Stepwise replacements in a minibinder against an FHA domain-containing protein

Target, an FHA domain-containing protein from the BOP clade of grasses: HGHPHTMLCGMVMCQYSQIGLEPLYVHRMSHYLFGRERRIADIPTDHPSCSKQHAVLQYRLVEKEQPDGMMSKQVRPYLMDLGSTNGTFINEDRIESHRYYELFERDNIKFGNSSREYVLLHENSTD

Starting minibinder, 63 residues: MKSKLEIFQEKMIAFFKKRGLTVSQNGLRFEVKNFTKKHMKEFIKFFKKNPPFPGFTLLVAKQ

Predicted complex (target, then binder):
């Protein structure tokens, strides 16, 4: 019922492919720790059911096959649960610990038993 | 000279102020009170029209 909510907007930046061959810079700058403790976490979850080091959002350079059979390198966001006690959930499905899961636009992420929902917005560069 | 990220941040703050919303900033984190479902729909449209650069990701949390 129409109650106002607080929006927390945290910017998670892709360190971009430049035109050319500089994808290296992405992996040097590219991880964000989720966890309940503000002094440790890059993105505090603020809920006691969450682990201190709960999950990591990491940009990864991956190769993907194009329709013409050529390989291209893309920088994509991934989420990995770090062995959390109460789990990490993408779109209501609990993910495996220590395994990278690619994130897509509007994926919904929840940590532990917290009701806080994190929604990923991602710029697609298609015309 | 302002970076593409700084330009986006200014546009985002203007988006909130135009709608009467109070925004507070701490580094790369923005807190916006009284944010409604209607604001979210409008914000998604704003984001799609005003991305700072290709591949930019924004994480939005609802409490």
């Amino acid at each position: 019922h129409g109650h106002p909510h607080t929006m927390l907007c945290g910017m998670v930046m892709c360190q971009y492919s430049q035109i050319g061959l500089e994808p290296l810079y992405v992996h040097r700058m590219s991880h964000y720790l989720f966890g309940r403790e503000r002094r440790i976490a890059d993105i505090p979850t603020d809920h006691p059911s969450c682990s201190k080091q709960h999950a990591v959002l990491q940009y990864r350079l991956v190769e993907k096959e194009q329709p013409d059979g050529m390989m291209s390198k893309q920088v994509r966001p991934y989420l990995m649960d770090l062995g959390s006690t109460n789990g990490t959930f993408i779109n209501e499905d609990r993910i495996e610990s220590h395994r990278y899961y690619e994130l897509f636009e509007r994926d919904n992420i929840k940590f532990g038993n917290s009701s806080r929902e994190y929604v990923l917005l991602h710029e697609n560069s298609t015309d | 000279m302002k970076s593409k990220l700084e330009i986006f941040q200014e546009k985002m703050i203007a988006f909130f102020k135009k709608r009467g919303l109070t925004v507070s900033q701490n580094g790369l984190r923005f807190e916006v009170k009284n944010f409604t479902k209607k604001h979210m729909k409008e914000f998604i449209k704003f984001f799609k029209k005003n991305p700072p650069f290709p591949g930019f990701t924004l994480l939005v949390a609802k409490q």

The site centres on two target strands, M7 to Q15 and E117 to E123. The binder's second and third strands pair with them through backbone hydrogen bonds, while its two helices cover target M7, M11, M13 and L121. All structures and binding effects described here are computed, and none is measured.

Step 1 makes L5F in the first helix and F56D in the third strand. Both original residues touch target M13, and F56 also meets M11. With these replacements, the binder may well bind less avidly, the prediction suggests, so the start remains the working design. The binder adopts another pose, with F5 grazing target Y25 and D56 hydrogen-bonding to Y59 and H122. Aspartate is probably a poor partner for the methionines.

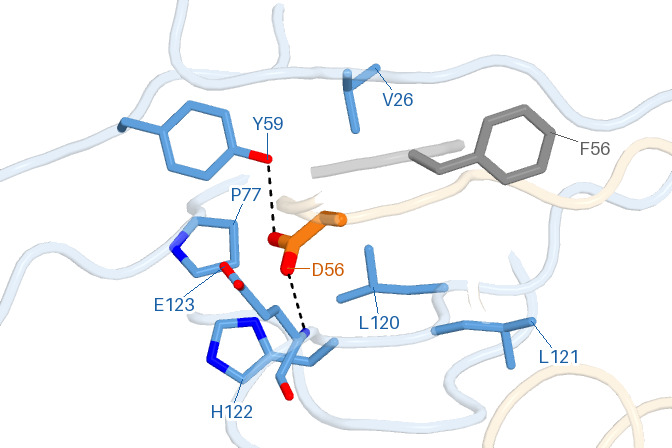
F56D near target Y59 and H122, with the old side chain gray (overlaid on the new pose), the new one orange and target residues blue. Throughout, dashed lines are the polar contacts of just the one model drawn; a bond that most other predictions lack is treated as absent in the text.

Step 2 combines R29H, P51A and P54K. On the second strand, R29 contacts target D42 and P44 but lies near the like-charged R38; both loop prolines sit by target E123. Carrying these changes, the binder is improved in predicted binding and becomes the working design. H29 lightly touches target C9 and G10, while A51 and K54 stay by E123. Relief of charge repulsion may contribute, although no replacement is isolated.

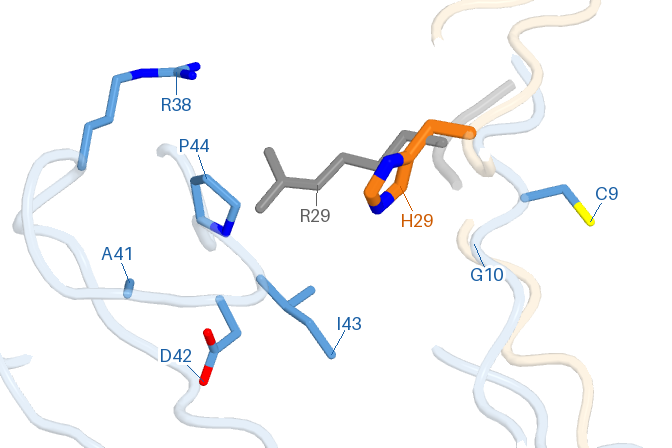
R29H beside target R38, D42 and P44.

Step 3 introduces F47M and G55F. F47, in the second helix, rests on target L121, H122 and E123, and G55 shares a backbone bond with E123. The binder is now predicted to bind far less readily, and the pair is dropped. No reliable pose emerges. Either the lost aromatic ring or added bulk at the start of the third strand could be responsible.

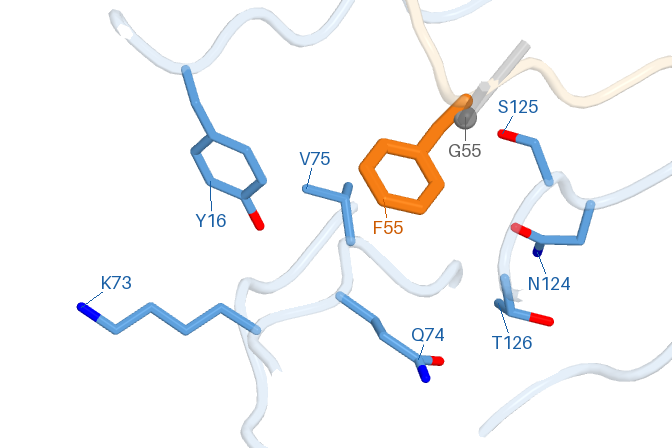
G55F near target Y16, V75 and N124.

Step 4 makes F30K, G55M and A61V, all in strands. F30 lies against target M11, G55 pairs with E123, and A61 fits against R116 and Y118. The computed result is a large regression from the working design, which is kept. The binder finds no dependable placement, perhaps because lysine brings charge to a nonpolar contact while two small residues grow.

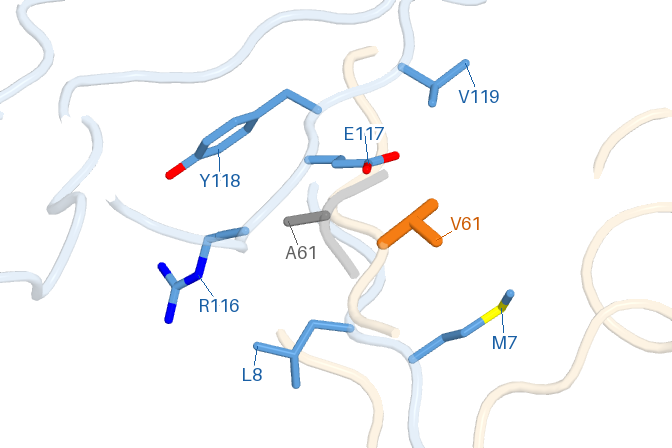
A61V beside target L8, R116 and Y118.

Step 5 tries H29K and A51K, where H29 skims target C9 and G10 and A51 contacts E123. In silico, the pair should lower affinity sharply, and it is discarded. The pose shifts: K29 has no lasting contact, K51 still meets target E123, and binder F56 leaves target M13. Restoring positive charge at position 29 may be unfavorable, in line with step 2.

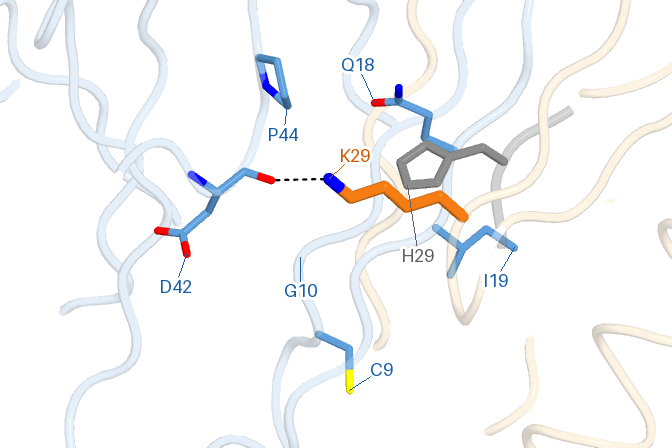
H29K near target C9, G10 and D42.

Step 6 makes F16Q and F35Q. F16, in the first helix, has no consistent target contact, whereas second-strand F35 covers target M7 and bonds to the H5 backbone. The binder is expected to bind much less avidly, so neither is retained. No pose is well defined. Polar glutamines plausibly weaken hydrophobic packing, at the interface or within the binder.

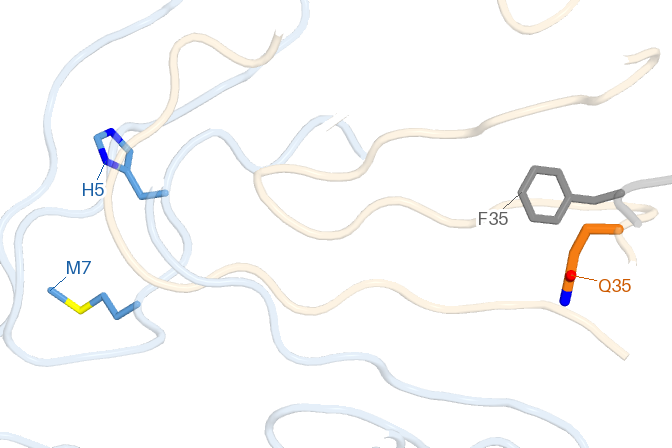
F35Q beside target H5 and M7.

Step 7 pairs L5F with F43M. L5 touches target M13, and F43, in the second helix, touches L121. Relative to the working design, this variant is impaired in modelled binding and is set aside. F5 reaches both target M11 and M13, but M43 only brushes C9. The loss of the ring against target L121 may outweigh the added contact.

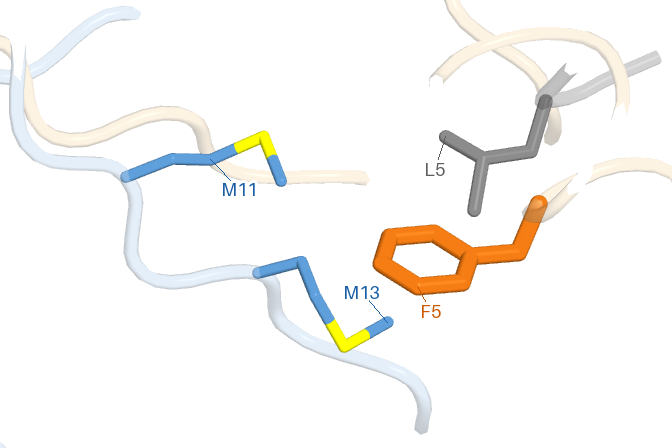
L5F beside target M11 and M13.

Step 8 makes F43Y and F47M, altering two helical phenylalanines that rest on target L121. The binder is predicted to engage the target far less readily, and the working design stands. There is no trustworthy pose to inspect. F47M is shared with step 3, which casts suspicion on it, though burying a tyrosine hydroxyl could also be costly.

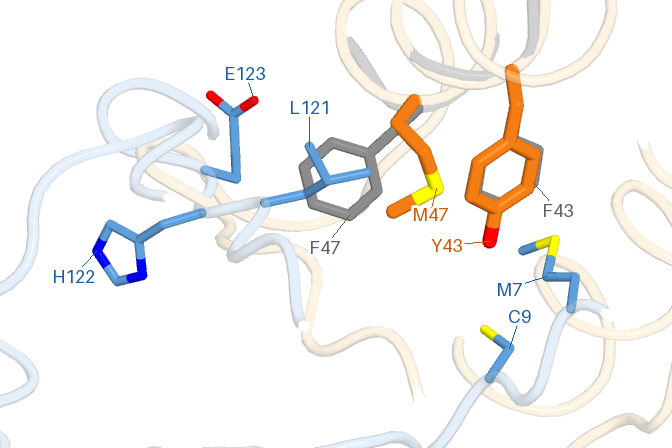
F43Y and F47M, overlaid on the earlier pose, near target M7, L121 and H122.

Step 9 introduces F35L and K54M. F35 covers target M7, while K54 lies loosely by E123, N124 and T126. The prediction is a regression, and both are dropped. L35 makes only glancing contacts around target M7, without the backbone bond to H5, and M54 remains peripheral. Leucine may fill the space less well than a ring.

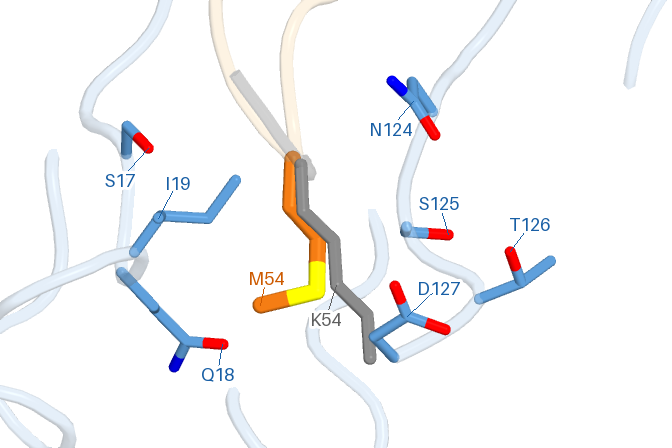
K54M near target S17, S125 and T126, with the old binder overlaid on the new pose.

Step 10 combines F16L, F30H and K48L. F16 has no regular target partner, F30 contacts target C9 and M11, and K48, in the second helix, sits near the like-charged target R106. Computed affinity falls steeply, and the set is rejected. In a different pose, H30 pairs with the backbone of target L21, L48 meets L121, and L16 stays unengaged. As in step 4, a more polar residue at position 30 may unsettle the interface.

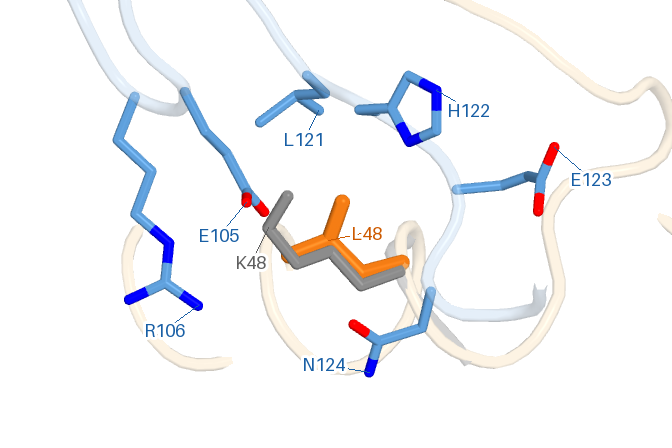
K48L near target E105, R106 and L121, with the old binder overlaid on the new pose.

Step 11 makes L28N in a loop and N34G in the second strand. The old residues form backbone bonds with target M11 and H5, respectively. By prediction, the binder may well bind more avidly, and this becomes the working design. N28 and G34 keep only faint contact with those same partners, so the contacts do not explain the gain.

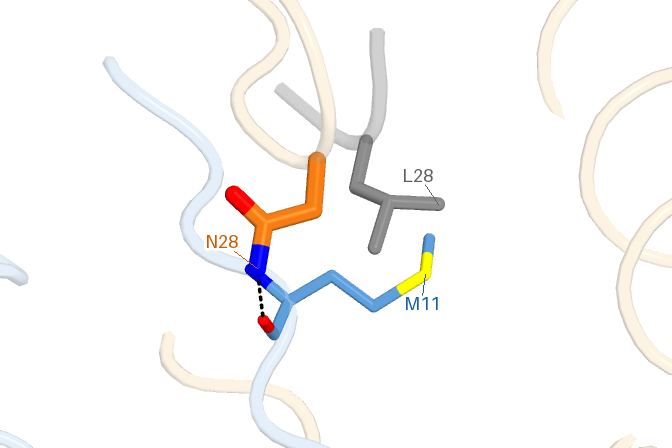
L28N beside target M11.

Step 12 makes N28K, F56L, L59K and K62E. N28 grazes target M11; along the third strand, F56 touches target M13, L59 lies on F34 and L120, and K62 forms a salt bridge with E117. Carrying all four, the binder is severely impaired in predicted binding, and none is kept. No convincing pose results. Lysine on a hydrophobic patch and glutamate facing another glutamate are both plausible causes.

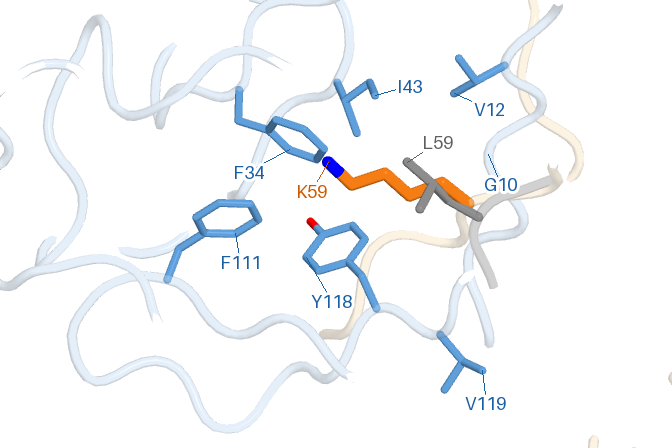
L59K, overlaid on the earlier pose, near target V12, F34 and Y118.

Step 13 tries A14K, S24T and K62M. A14, in the first helix, and S24, in the first strand, make no sustained target contact; K62 contacts target E117 and V119. The binder is expected to bind about as before, and the working design is unchanged. K14 and T24 remain unengaged. M62 loses the salt bridge to target E117 but keeps the backbone bond. That bridge may be dispensable, or offset by a new one between binder K48 and target E105.

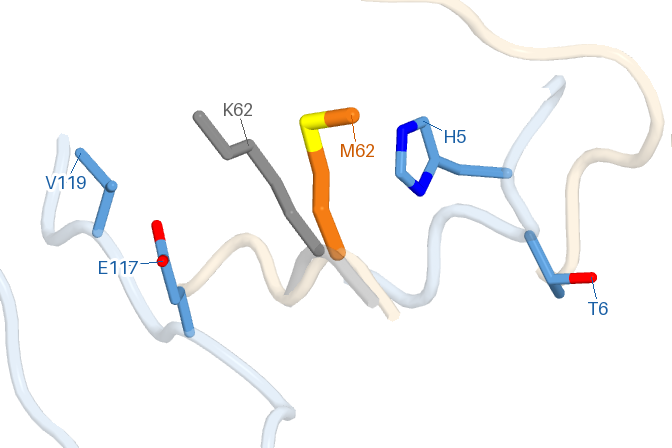
K62M beside target E117 and V119.

Step 14 combines F16L, S24T, E31R and K62M. Of the old residues, only K62 consistently touches the target, at E117 and V119. The computed result is an improvement, and all four enter the working design. L16 now contacts target M11, M62 reaches M7, and second-strand R31 lies on L8 despite the nearby positive R38. T24 still has no partner.

Compared with the start, pairing along the target's M7 to Q15 strand has slid by two residues: binder F30 now bonds to target M11, and binder F35 to target M7. Since S24T and K62M also appear in the neutral step 13, the nonpolar contacts of L16 and R31 are likelier contributors, but neither is tested alone.

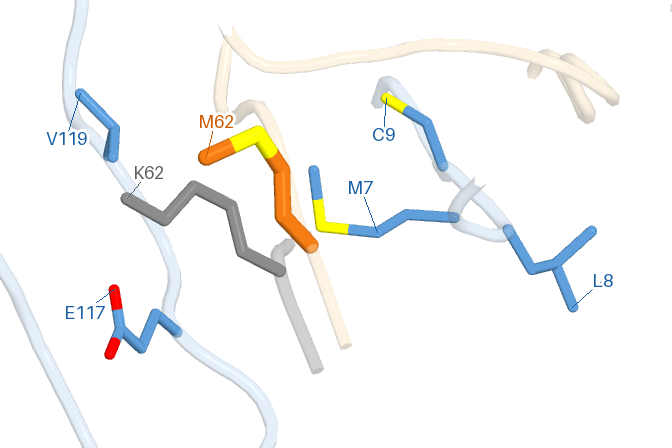
K62M beside target M7, E117 and V119.

Step 15 makes N28K, H29K, F35M and K54E. N28 hydrogen-bonds to the backbone of target M13, H29 contacts V12 and D42, F35 covers C9 and M11, and K54 skirts E123 and N124. In silico, these replacements should lower affinity greatly, and they are discarded. K28, K29 and E54 make only marginal contacts, while M35 pairs with target H5. This suggests a slip back toward the earlier strand alignment, possibly encouraged by the lost hydrogen bonds.

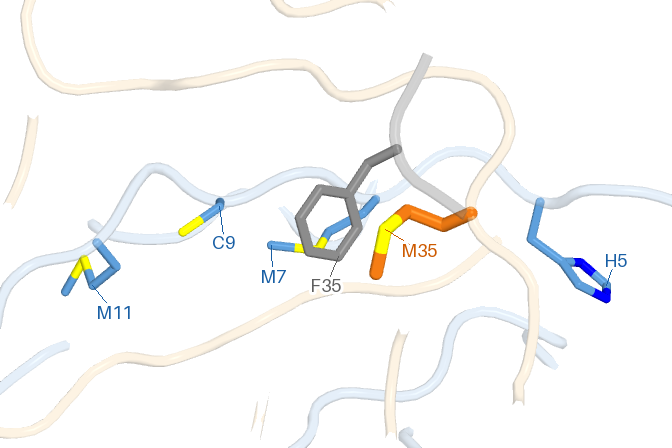
F35M near target H5, M7, C9 and M11.

Step 16 introduces F43R, L58T and V60I. F43 and third-strand V60 both contact target M11 and L121, and L58 lies on M11 and M13. The binder is predicted to bind far less avidly, so the working design stays. I60 preserves the valine's contacts, but R43 scarcely meets the target and T58 trades the methionines for L121. Charged and polar groups probably suit this hydrophobic cluster poorly.

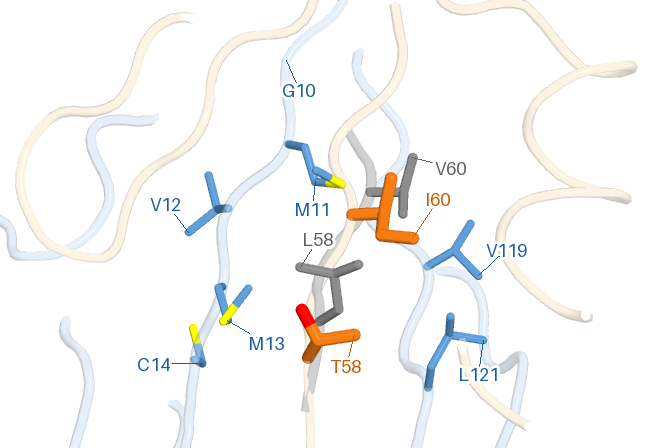
V60I and L58T near target M11, M13, V119 and L121.

The best design overall comes from step 14 and is predicted to bind far better than the start, with a confidently modelled interface. It carries F16L, S24T, L28N, R29H, E31R, N34G, P51A, P54K and K62M.

Final sequence: MKSKLEIFQEKMIAFLKKRGLTVTQNGNHFRVKGFTKKHMKEFIKFFKKNAPFKGFTLLVAMQ

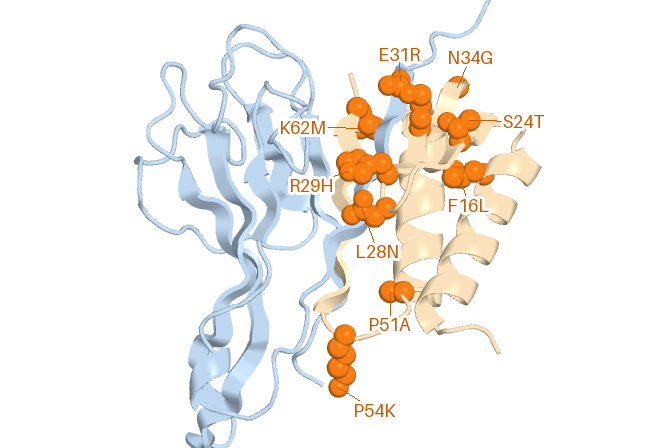
The final complex, with the target pale blue, the binder pale orange and side chains that differ from the start as orange spheres.

The predictions favor a binder that pairs with the target's strands and covers their nonpolar side chains. Binder N28, F30, V32 and F35 make backbone bonds along target M7 to M13, while binder residues 56 to 62 bond alternately to the two main target strands. Phenylalanine is favored at binder positions 30, 35, 43, 47 and 56, around target C9, M11, M13 and L121. Aliphatic L5, L16, L58 and V60 complete that cover, and binder L59 lies on target F34 and L120. The preferred design also keeps small residues at 55 and 61, hydrogen-bonding asparagine and histidine at 28 and 29, and methionine at 62, where lysine also serves.

The predictions disfavor polar or charged groups at the hydrophobic positions, loss of those five phenylalanines, lysine at 28 or 29, bulk at 55, and an acidic residue facing target E117. Because every step changes several residues, each of these preferences is an inference from combined replacements.